Q: What surface of the target does this antibody Fv cover?

A: It covers a helix, the loop after it and neighbouring strands in the ligand binding domain of an AsnC/Lrp transcription regulator from Nitrosopumilales. The structures here are computed, and every effect on binding is a prediction rather than a measurement.

Q: The target sequence is: MLAYILLNCMPSQEKNIIDDLNKIPEVIEVNGIMGKYDIIVKITGDLPDEIDLAVRKIRSINGVTSSYTMTAIYGQGGSIDKK

The starting Fv is: VH: EVQLQESGPSLVKPSQTLSLTCSVTGDSFGNDYWSWIRKFPGNKLEYMGYISQFGSTYYHPSLKSRISITRDTSKNQYYLQLNSVTTEDTATYYCASENDLVWGAGTTVTVSS VL: DIVLTQSPATLSVTPGDSVSLSCRASQSVGHGLHWYQQKSHESPRLLIKYANQRESGIPSRFSGSGSGTDFTLSINSVETEDFGMYFCQQDLTPPLTFGGGTKLEIK

Here is the predicted structure of the unmutated complex.
């Protein structure tokens, strides 16, 4: 099960937040991005409860000011459908 | 901006099921954790549970045997059912967005014969 | 369940005083702690999210500090509109829990 999280951060905190994100087991990709959000995070878990707890951990990282979580949709031919 | 509004009966008899609706506006598509919280006489707050953006639910252990939280995403509505109510379930019930940390106006439910 | 203990239960002050309200968690909640104000017959109003982030529209006299288990809401120069109930909430670990509240009242 995959989800994507967009984060905004306090100024100059992106590197520290990315370091903290990389310590979370459910986090499999982290990138800084340009635009309305500062960071995009890809998370994985076997159960919805694991995703929910990871989202709560990510939202509580010092310097994260907002987040938006999106669930992945299977069966549309995206990369998540490829093995 | 998201706005939440509770609706349902203000009076329920003991042993009946309390059913409440939360209507969400101002959020046309948002993924969130939608929770129910109640405030007892005496101002004590109790978190009852949530339904997540994935459709998963969490219920407070003390309520797990008689609570149900469901959603209808096509109507932007979330629902609380609390079975077998007693006078101890008399409270003001709030729905809330956990992502935006916004609460509804609250609806007072009295359980009385 | 993570127990949040607020102190004092009641704080009587004169407008212009500065006050600090305490919230202590029974185990670490990291920065996942929020402060609300609730006046009679109103829904809770978010003041501070994630320990130290003042919500948009909240006067700068409100500030939050702390992490882990010990948290403080500070109000510099209390105004008459600030009297009411204040409570903390954690959302790191379900079930989400609330403090018992601090009543801020006029001396």
């Amino acid at each position: 099960m995959l989800a994507y999280i967009l984060l905004n951060c306090m100024p100059s905190q992106e590197k520290n937040i990315i370091d903290d994100l990389n310590k979370i087991p459910e986090v499999i990709e982290v990138n800084g991005i340009m635009g309305k959000y500062d960071i995009i995070v890809k998370i994985t878990g076997d159960l919805p409860d694991e995703i929910d707890l990871a989202v709560r951990k990510i939202r509580s990282i010092n310097g994260v000011t907002s987040s938006y979580t999106m669930t992945a949709i299977y069966g549309q031919g995206g990369s998540i459908d490829k093995k | 901006e998201v706005q939440l509004q509770e609706s349902g009966p203000s009076l329920v008899k003991p042993s009946q099921t309390l059913s409440l609706t939360c209507s969400v506006t101002g959020d046309s598509f948002g993924n969130d954790y939608w929770s129910w919280i109640r405030k007892f006489p005496g101002n004590k707050l109790e978190y009852m549970g949530y339904i997540s953006q994935f459709g998963s639910t969490y219920y407070h252990p003390s309520l797990k045997s008689r609570i149900s939280i469901t959603r209808d995403t096509s109507k932007n509505q979330y629902y609380l059912q609390l079975n077998s109510v007693t006078t101890e379930d008399t409270a003001t019930y709030y729905c809330a967005s956990e992502n935006d940390l916004v609460w509804g106006a609250g609806t007072t439910v009295t359980v009385s014969s | 369940d993570i127990v949040l203990t607020q102190s004092p239960a009641t704080l009587s002050v004169t407008p212009g005083d500065s006050v600090s309200l305490s919230c202590r968690a029974s185990q670490s909640v990291g920065h996942g702690l929020h402060w609300y104000q609730q006046k009679s017959h109103e829904s809770p109003r978010l003041l501070i999210k994630y320990a130290n982030q003042r919500e948009s529209g909240i006067p700068s006299r409100f500030s939050g500090s702390g992490s882990g288990t010990d948290f403080t809401l500070s109000i510099n120069s209390v105004e008459t509109e600030d009297f009411g109930m204040y409570f903390c909430q954690q959302d790191l670990t379900p079930p989400l829990t609330f403090g018992g509240g601090t009543k801020l009242e006029i001396k």

How are residues named?

A: Binder residues carry HC for heavy chain or LC for light chain; unprefixed residues are the target's. Numbering is sequential along each chain. Each design is compared with the parent, the best design so far.

Q: What happens with HC S52N and LC H31Y? The serine grazes D52, and the histidine rests against N62.

A: The design ranks about the same, so the parent stays. The asparagine hydrogen-bonds to D52, the tyrosine keeps the N62 contact, and HC N99 bonds to R59. HC S56 loses P48 and D52, which may cancel the gains.

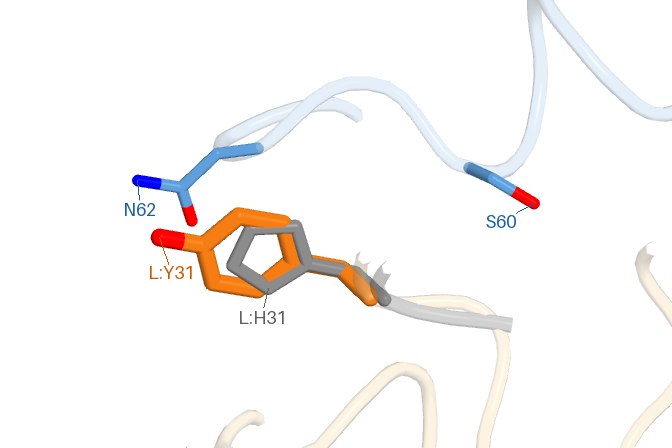
LC H31Y near target S60 and N62, with the old side chain gray, the new one orange and target residues blue. Throughout, dashed lines are the polar contacts of just the one model drawn; the text goes by what most predictions agree on, which may be fewer bonds.

Q: HC E98 forms a salt bridge with R56, which LC L96 just brushes. What about HC E98Y with LC L96P?

A: This ranks far worse, and no reliable bound arrangement emerges. Removing the arginine's acidic partner is a plausible cause, but proline could also distort CDR-L3.

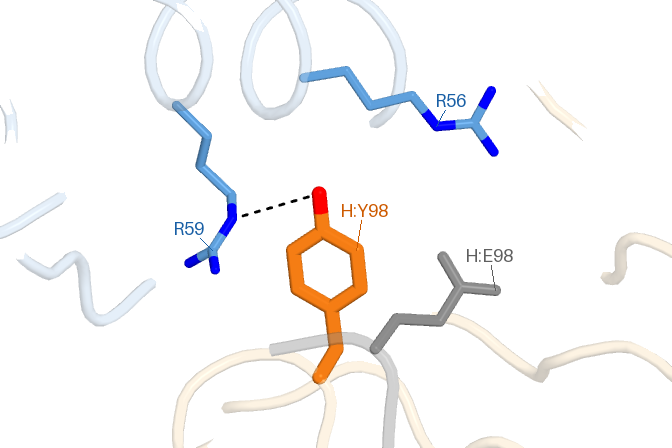
HC E98Y with target R56 and R59.

Q: HC N31 and LC K49 hydrogen-bond to the backbone of T69 and T65, respectively. How do HC N31D and LC K49R fare?

A: The ranking hardly moves. The aspartate merely leans on T69, and the arginine finds no stable partner. HC N99 gains a hydrogen bond to R59, perhaps compensating for the lost bonds.

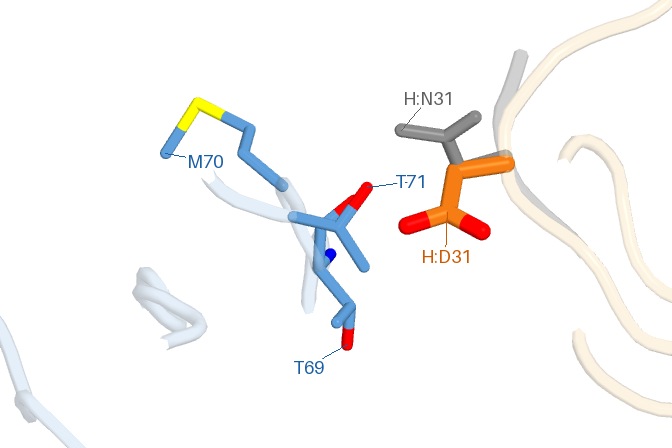
HC N31D beside target T69, M70 and T71.

Q: LC Y50 lies against R59 and S60, and LC N52 skims N62. What follows from LC Y50R and LC N52S?

A: They rank level with the parent. The arginine bonds to the V64 and T65 backbone, the serine has no lasting contact, and HC E98 gains a salt bridge to R59. Polar contacts apparently make up for the ring.

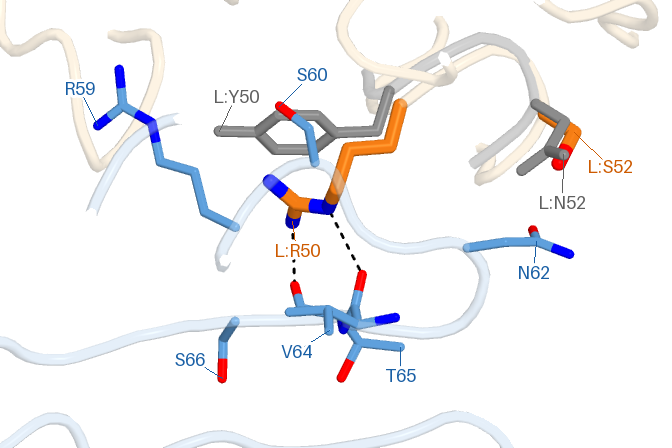
LC Y50R and LC N52S near target R59, S60, N62, V64 and T65.

Q: HC Q53 sits against T69 and T71. What does HC Q53P do?

A: It ranks better and becomes the parent. Proline only grazes T71, and HC S56 loses its bond to D52, so the contacts don't explain the gain. Proline restricts the backbone and may hold CDR-H2 in a suitable shape.

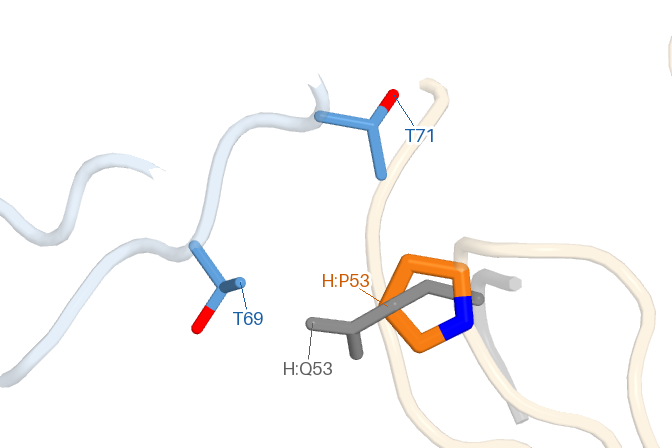
HC Q53P beside target T69 and T71.

Q: HC Y33 hydrogen-bonds to D52 and presses against it and V55. LC L92 lightly meets L53, R56, K57 and S60. What about HC Y33R with LC L92I?

A: The pair ranks far worse, despite new contacts elsewhere with P48 and R59. The isoleucine brushes R56 and S60, while the arginine crowds against R56. Lost tyrosine contacts and charge repulsion probably contribute.

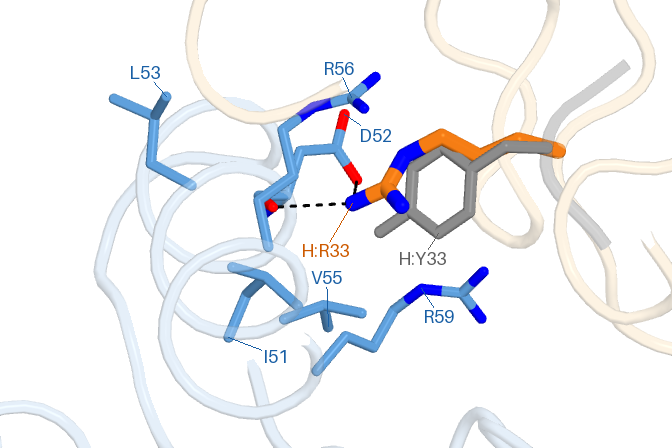
HC Y33R among target D52, V55, R56 and R59.

Q: HC F29 has no consistent target contact, and LC L96 grazes R56. How do HC F29Y and LC L96Q compare?

A: The ranking is essentially unchanged. The tyrosine stays out of the interface and the glutamine remains marginal to R56, so neither seems to add anything.

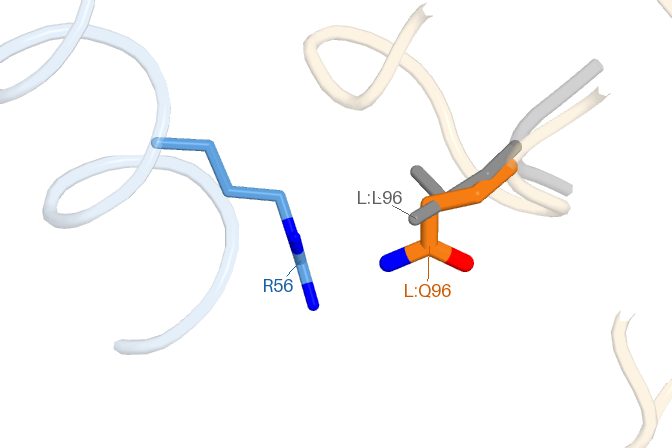
LC L96Q beside target R56.

Q: In this parent, HC N31 skims Y68, T69 and M70, while HC E98 pairs with both R56 and R59. What about HC N31V and HC E98D?

A: These rank about even with the parent. Valine makes the same faint contacts. The shorter aspartate loses R59 but keeps R56, suggesting that the R56 bridge may be enough.

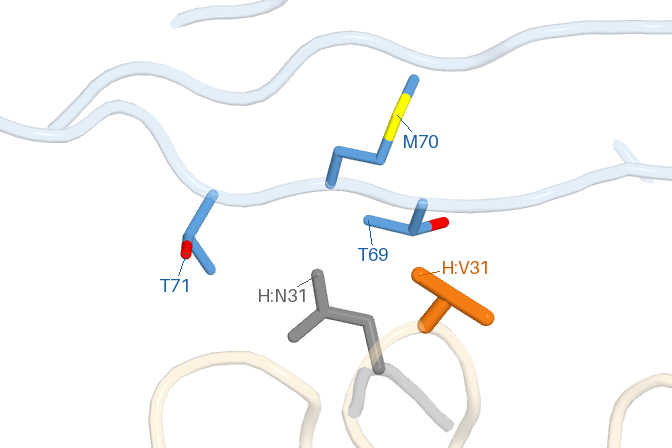
HC N31V near target T69, M70 and T71.

Q: HC Y33 engages D52 and V55, and HC F54 nestles among M1, A3, I51 and T71. What comes of HC Y33H with HC F54S?

A: The design ranks worse. Histidine touches D52 but loses the hydrogen bond and V55, while serine only brushes M1, P48 and T71. Both smaller side chains probably cover their patches less well, though their effects can't be separated.

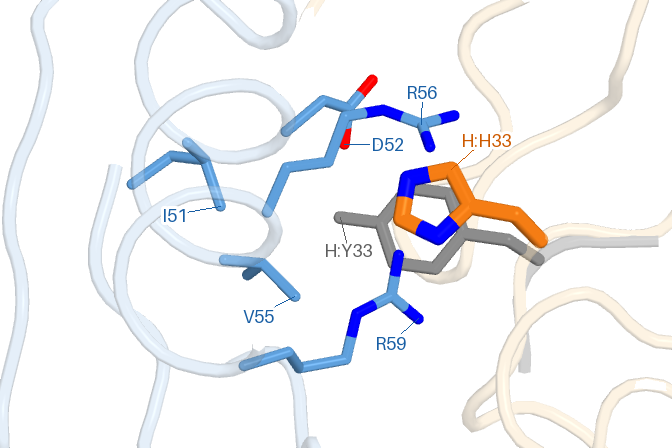
HC Y33H near target D52, V55 and R56.

Q: And HC F54Y, at that same patch, with LC P94A, where proline rests on L53 and R56?

A: This ranks worse than the parent. Tyrosine keeps M1, I51 and T71 and bonds to the L2 backbone, but loses A3. Alanine makes no sustained contact. Lost nonpolar packing at either site could outweigh the new bond.

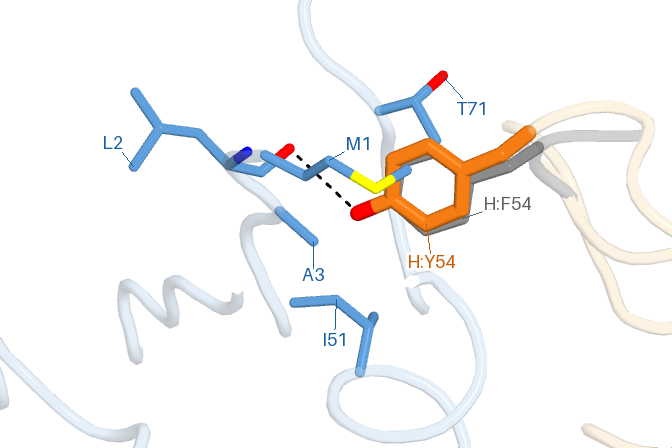
HC F54Y among target M1, L2, A3, I51 and T71.

Q: The backbone of LC D91 hydrogen-bonds to R56. What if LC D91P accompanies HC Y33R, replacing the tyrosine on D52 and V55?

A: The result ranks far worse. The arginine forms a salt bridge with D52 but sits close to positively charged R59, and the proline loses R56. HC E98 also loses its R56 bridge, and LC contacts with N62 and T65 disappear. Despite gains at D52 and T71, the interface seems broadly disturbed.

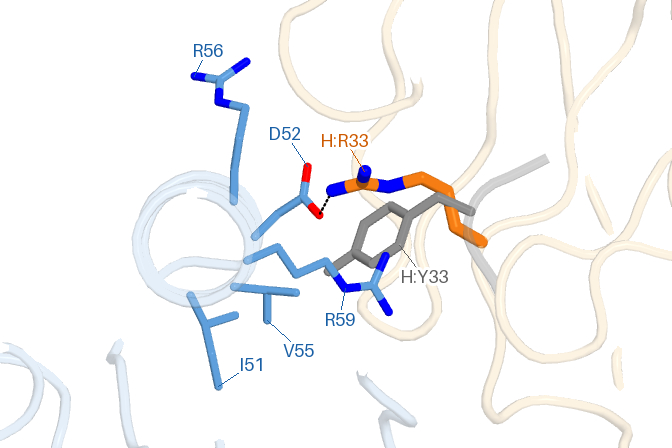
HC Y33R among target D52, V55, R56 and R59.

Q: What about LC D91S at that R56 contact, together with HC F29L, which lies away from the target?

A: There is no real change in rank. The leucine stays clear, and HC D32 and HC N99 gain contacts with R59. Serine preserves the backbone bond to R56, so the acidic side chain appears dispensable here.

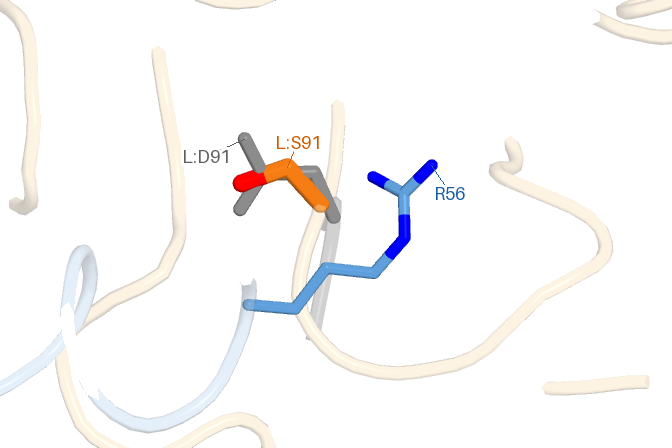
LC D91S beside target R56.

Q: How does HC N31S do alone, replacing the asparagine that skims Y68, T69 and M70?

A: It ranks about the same, so it isn't retained. Serine settles against Y68 and forms hydrogen bonds with the T69 backbone, including one from its own backbone. These added contacts bring no clear predicted benefit.

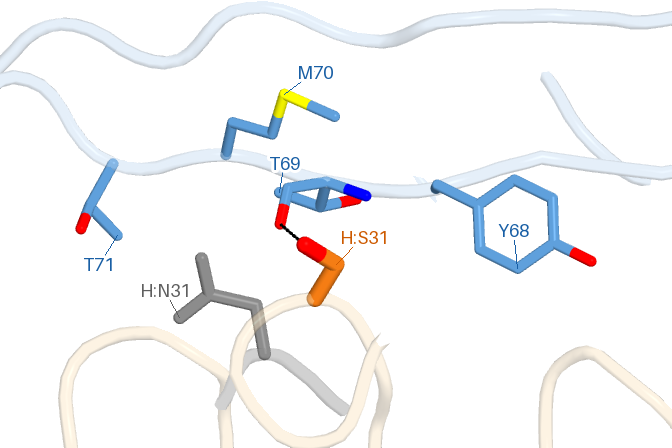
HC N31S along target Y68, T69, M70 and T71.

Q: LC H31 rests on N62, and LC L96 grazes R56. What happens with LC H31Y and LC L96D?

A: The combination ranks better, and both carry forward. Tyrosine keeps the N62 contact, while aspartate forms a salt bridge with R56. That bridge is the likelier reason, since LC H31Y and the uncharged LC L96Q each appear in designs that tie, but neither substitution here is tested alone.

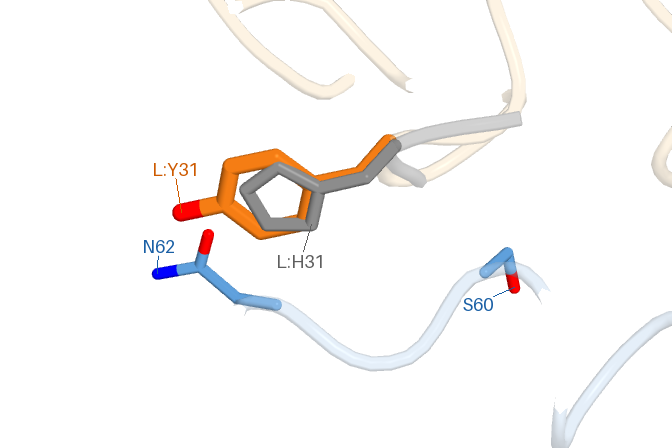
LC H31Y near target S60 and N62.

Q: Now LC Y31 lies on N62 and LC L92 against K57. What about LC Y31D with LC L92K?

A: This ranks far worse. Both new residues only skim S60. LC Q53 also loses its bond to V64, and LC P94 loses L53, though HC N31 gains M70. Removing the ring and introducing positive charge near a basic stretch could both loosen the light chain's fit.

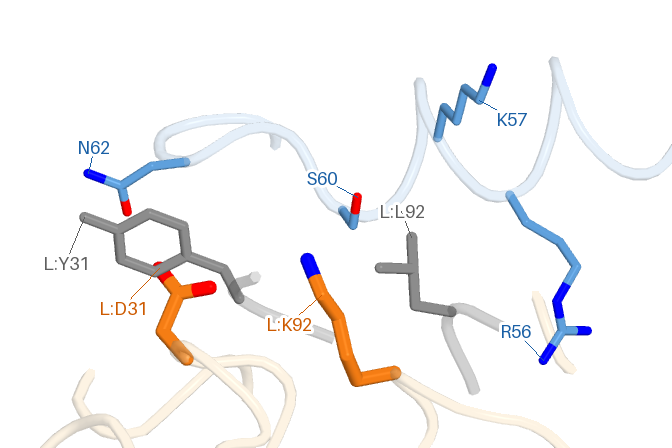
LC L92K and LC Y31D near target R56, K57, S60 and N62.

Q: HC N31 still skims Y68 to M70, and LC G30 has no regular contact. How does HC N31S fare with LC G30S?

A: Together they rank better and give the new parent. HC S31 makes a backbone-to-backbone bond with T69, LC S30 brushes S60, and LC N52 gains a bond to N62. HC N31S alone ties on an earlier parent, so LC G30S may help by steadying CDR-L1, but the changed background leaves the credit uncertain.

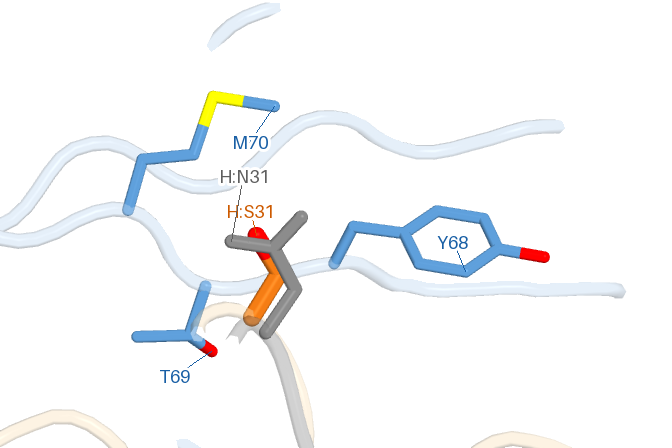
HC N31S along target Y68, T69 and M70.

Q: LC L92 leans on K57, and LC T93 just reaches R56. What do LC L92T and LC T93G do?

A: They leave the rank about where it is. Threonine grazes R56 and S60, and glycine grazes R56. A new backbone bond between LC Y31 and S60 may offset the lost K57 contact.

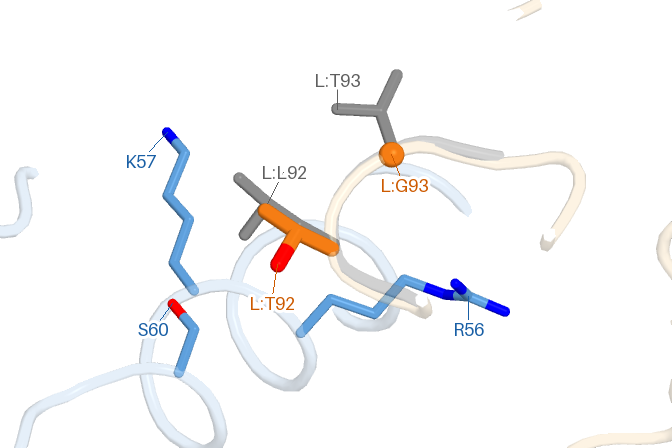
LC L92T and LC T93G near target R56, K57 and S60.

Q: HC Y50 lies against D52 and hydrogen-bonds to it, while HC N99 bonds to the S67 backbone. What about HC Y50K with HC N99V?

A: The design ranks far worse. Lysine ends up close to R56, and valine only brushes R59 and S67. HC E98 gains packing against R59, but HC contacts with T69 and A3 fall away. Repulsion and the lost hydrogen bonds are plausible causes.

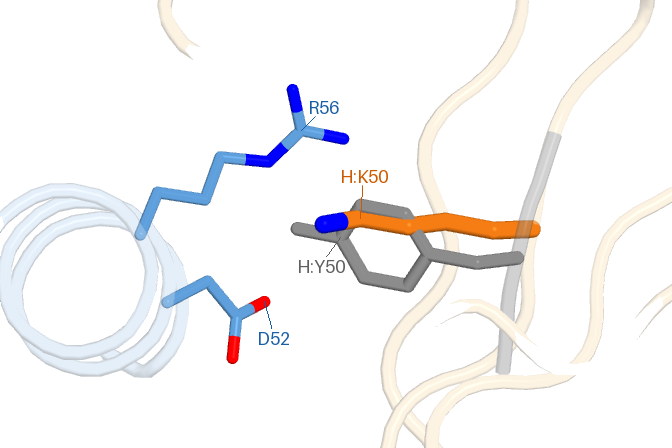
HC Y50K near target D52 and R56.

Q: Which design is best overall?

A: The one carrying HC N31S, HC Q53P, LC G30S, LC H31Y and LC L96D. It ranks far better than the start, and its predicted interface is confident.

Its sequence is: VH: EVQLQESGPSLVKPSQTLSLTCSVTGDSFGSDYWSWIRKFPGNKLEYMGYISPFGSTYYHPSLKSRISITRDTSKNQYYLQLNSVTTEDTATYYCASENDLVWGAGTTVTVSS VL: DIVLTQSPATLSVTPGDSVSLSCRASQSVSYGLHWYQQKSHESPRLLIKYANQRESGIPSRFSGSGSGTDFTLSINSVETEDFGMYFCQQDLTPPDTFGGGTKLEIK

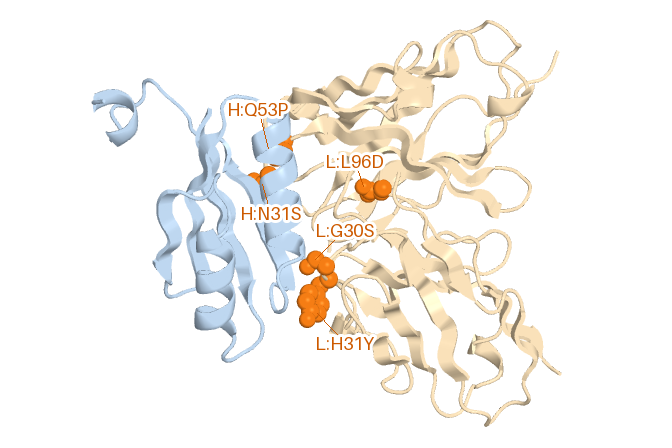
The final complex, with the target pale blue, the binder pale orange and side chains that differ from the start as orange spheres.

Q: What does this target want from a binder?

A: The predictions favor acidic partners for R56, at HC 98 and LC 96, and tyrosines at HC 33 and HC 50 that hydrogen-bond to D52. They favor phenylalanine at HC 54 for the patch around A3 and I51, proline beside it at HC 53, proline at LC 94 against L53, and a ring at LC 31 against N62. Small serines suit HC 31 and LC 30, although HC 31 tolerates several residues.

They disfavor positive charge at HC 33, HC 50 and LC 92, near the basic R56, K57 and R59, along with proline at LC 91 or LC 96 and shrinking the contacting aromatics at HC 33, HC 54 or LC 31. Most of these preferences come from paired substitutions, so individual contributions remain inferences.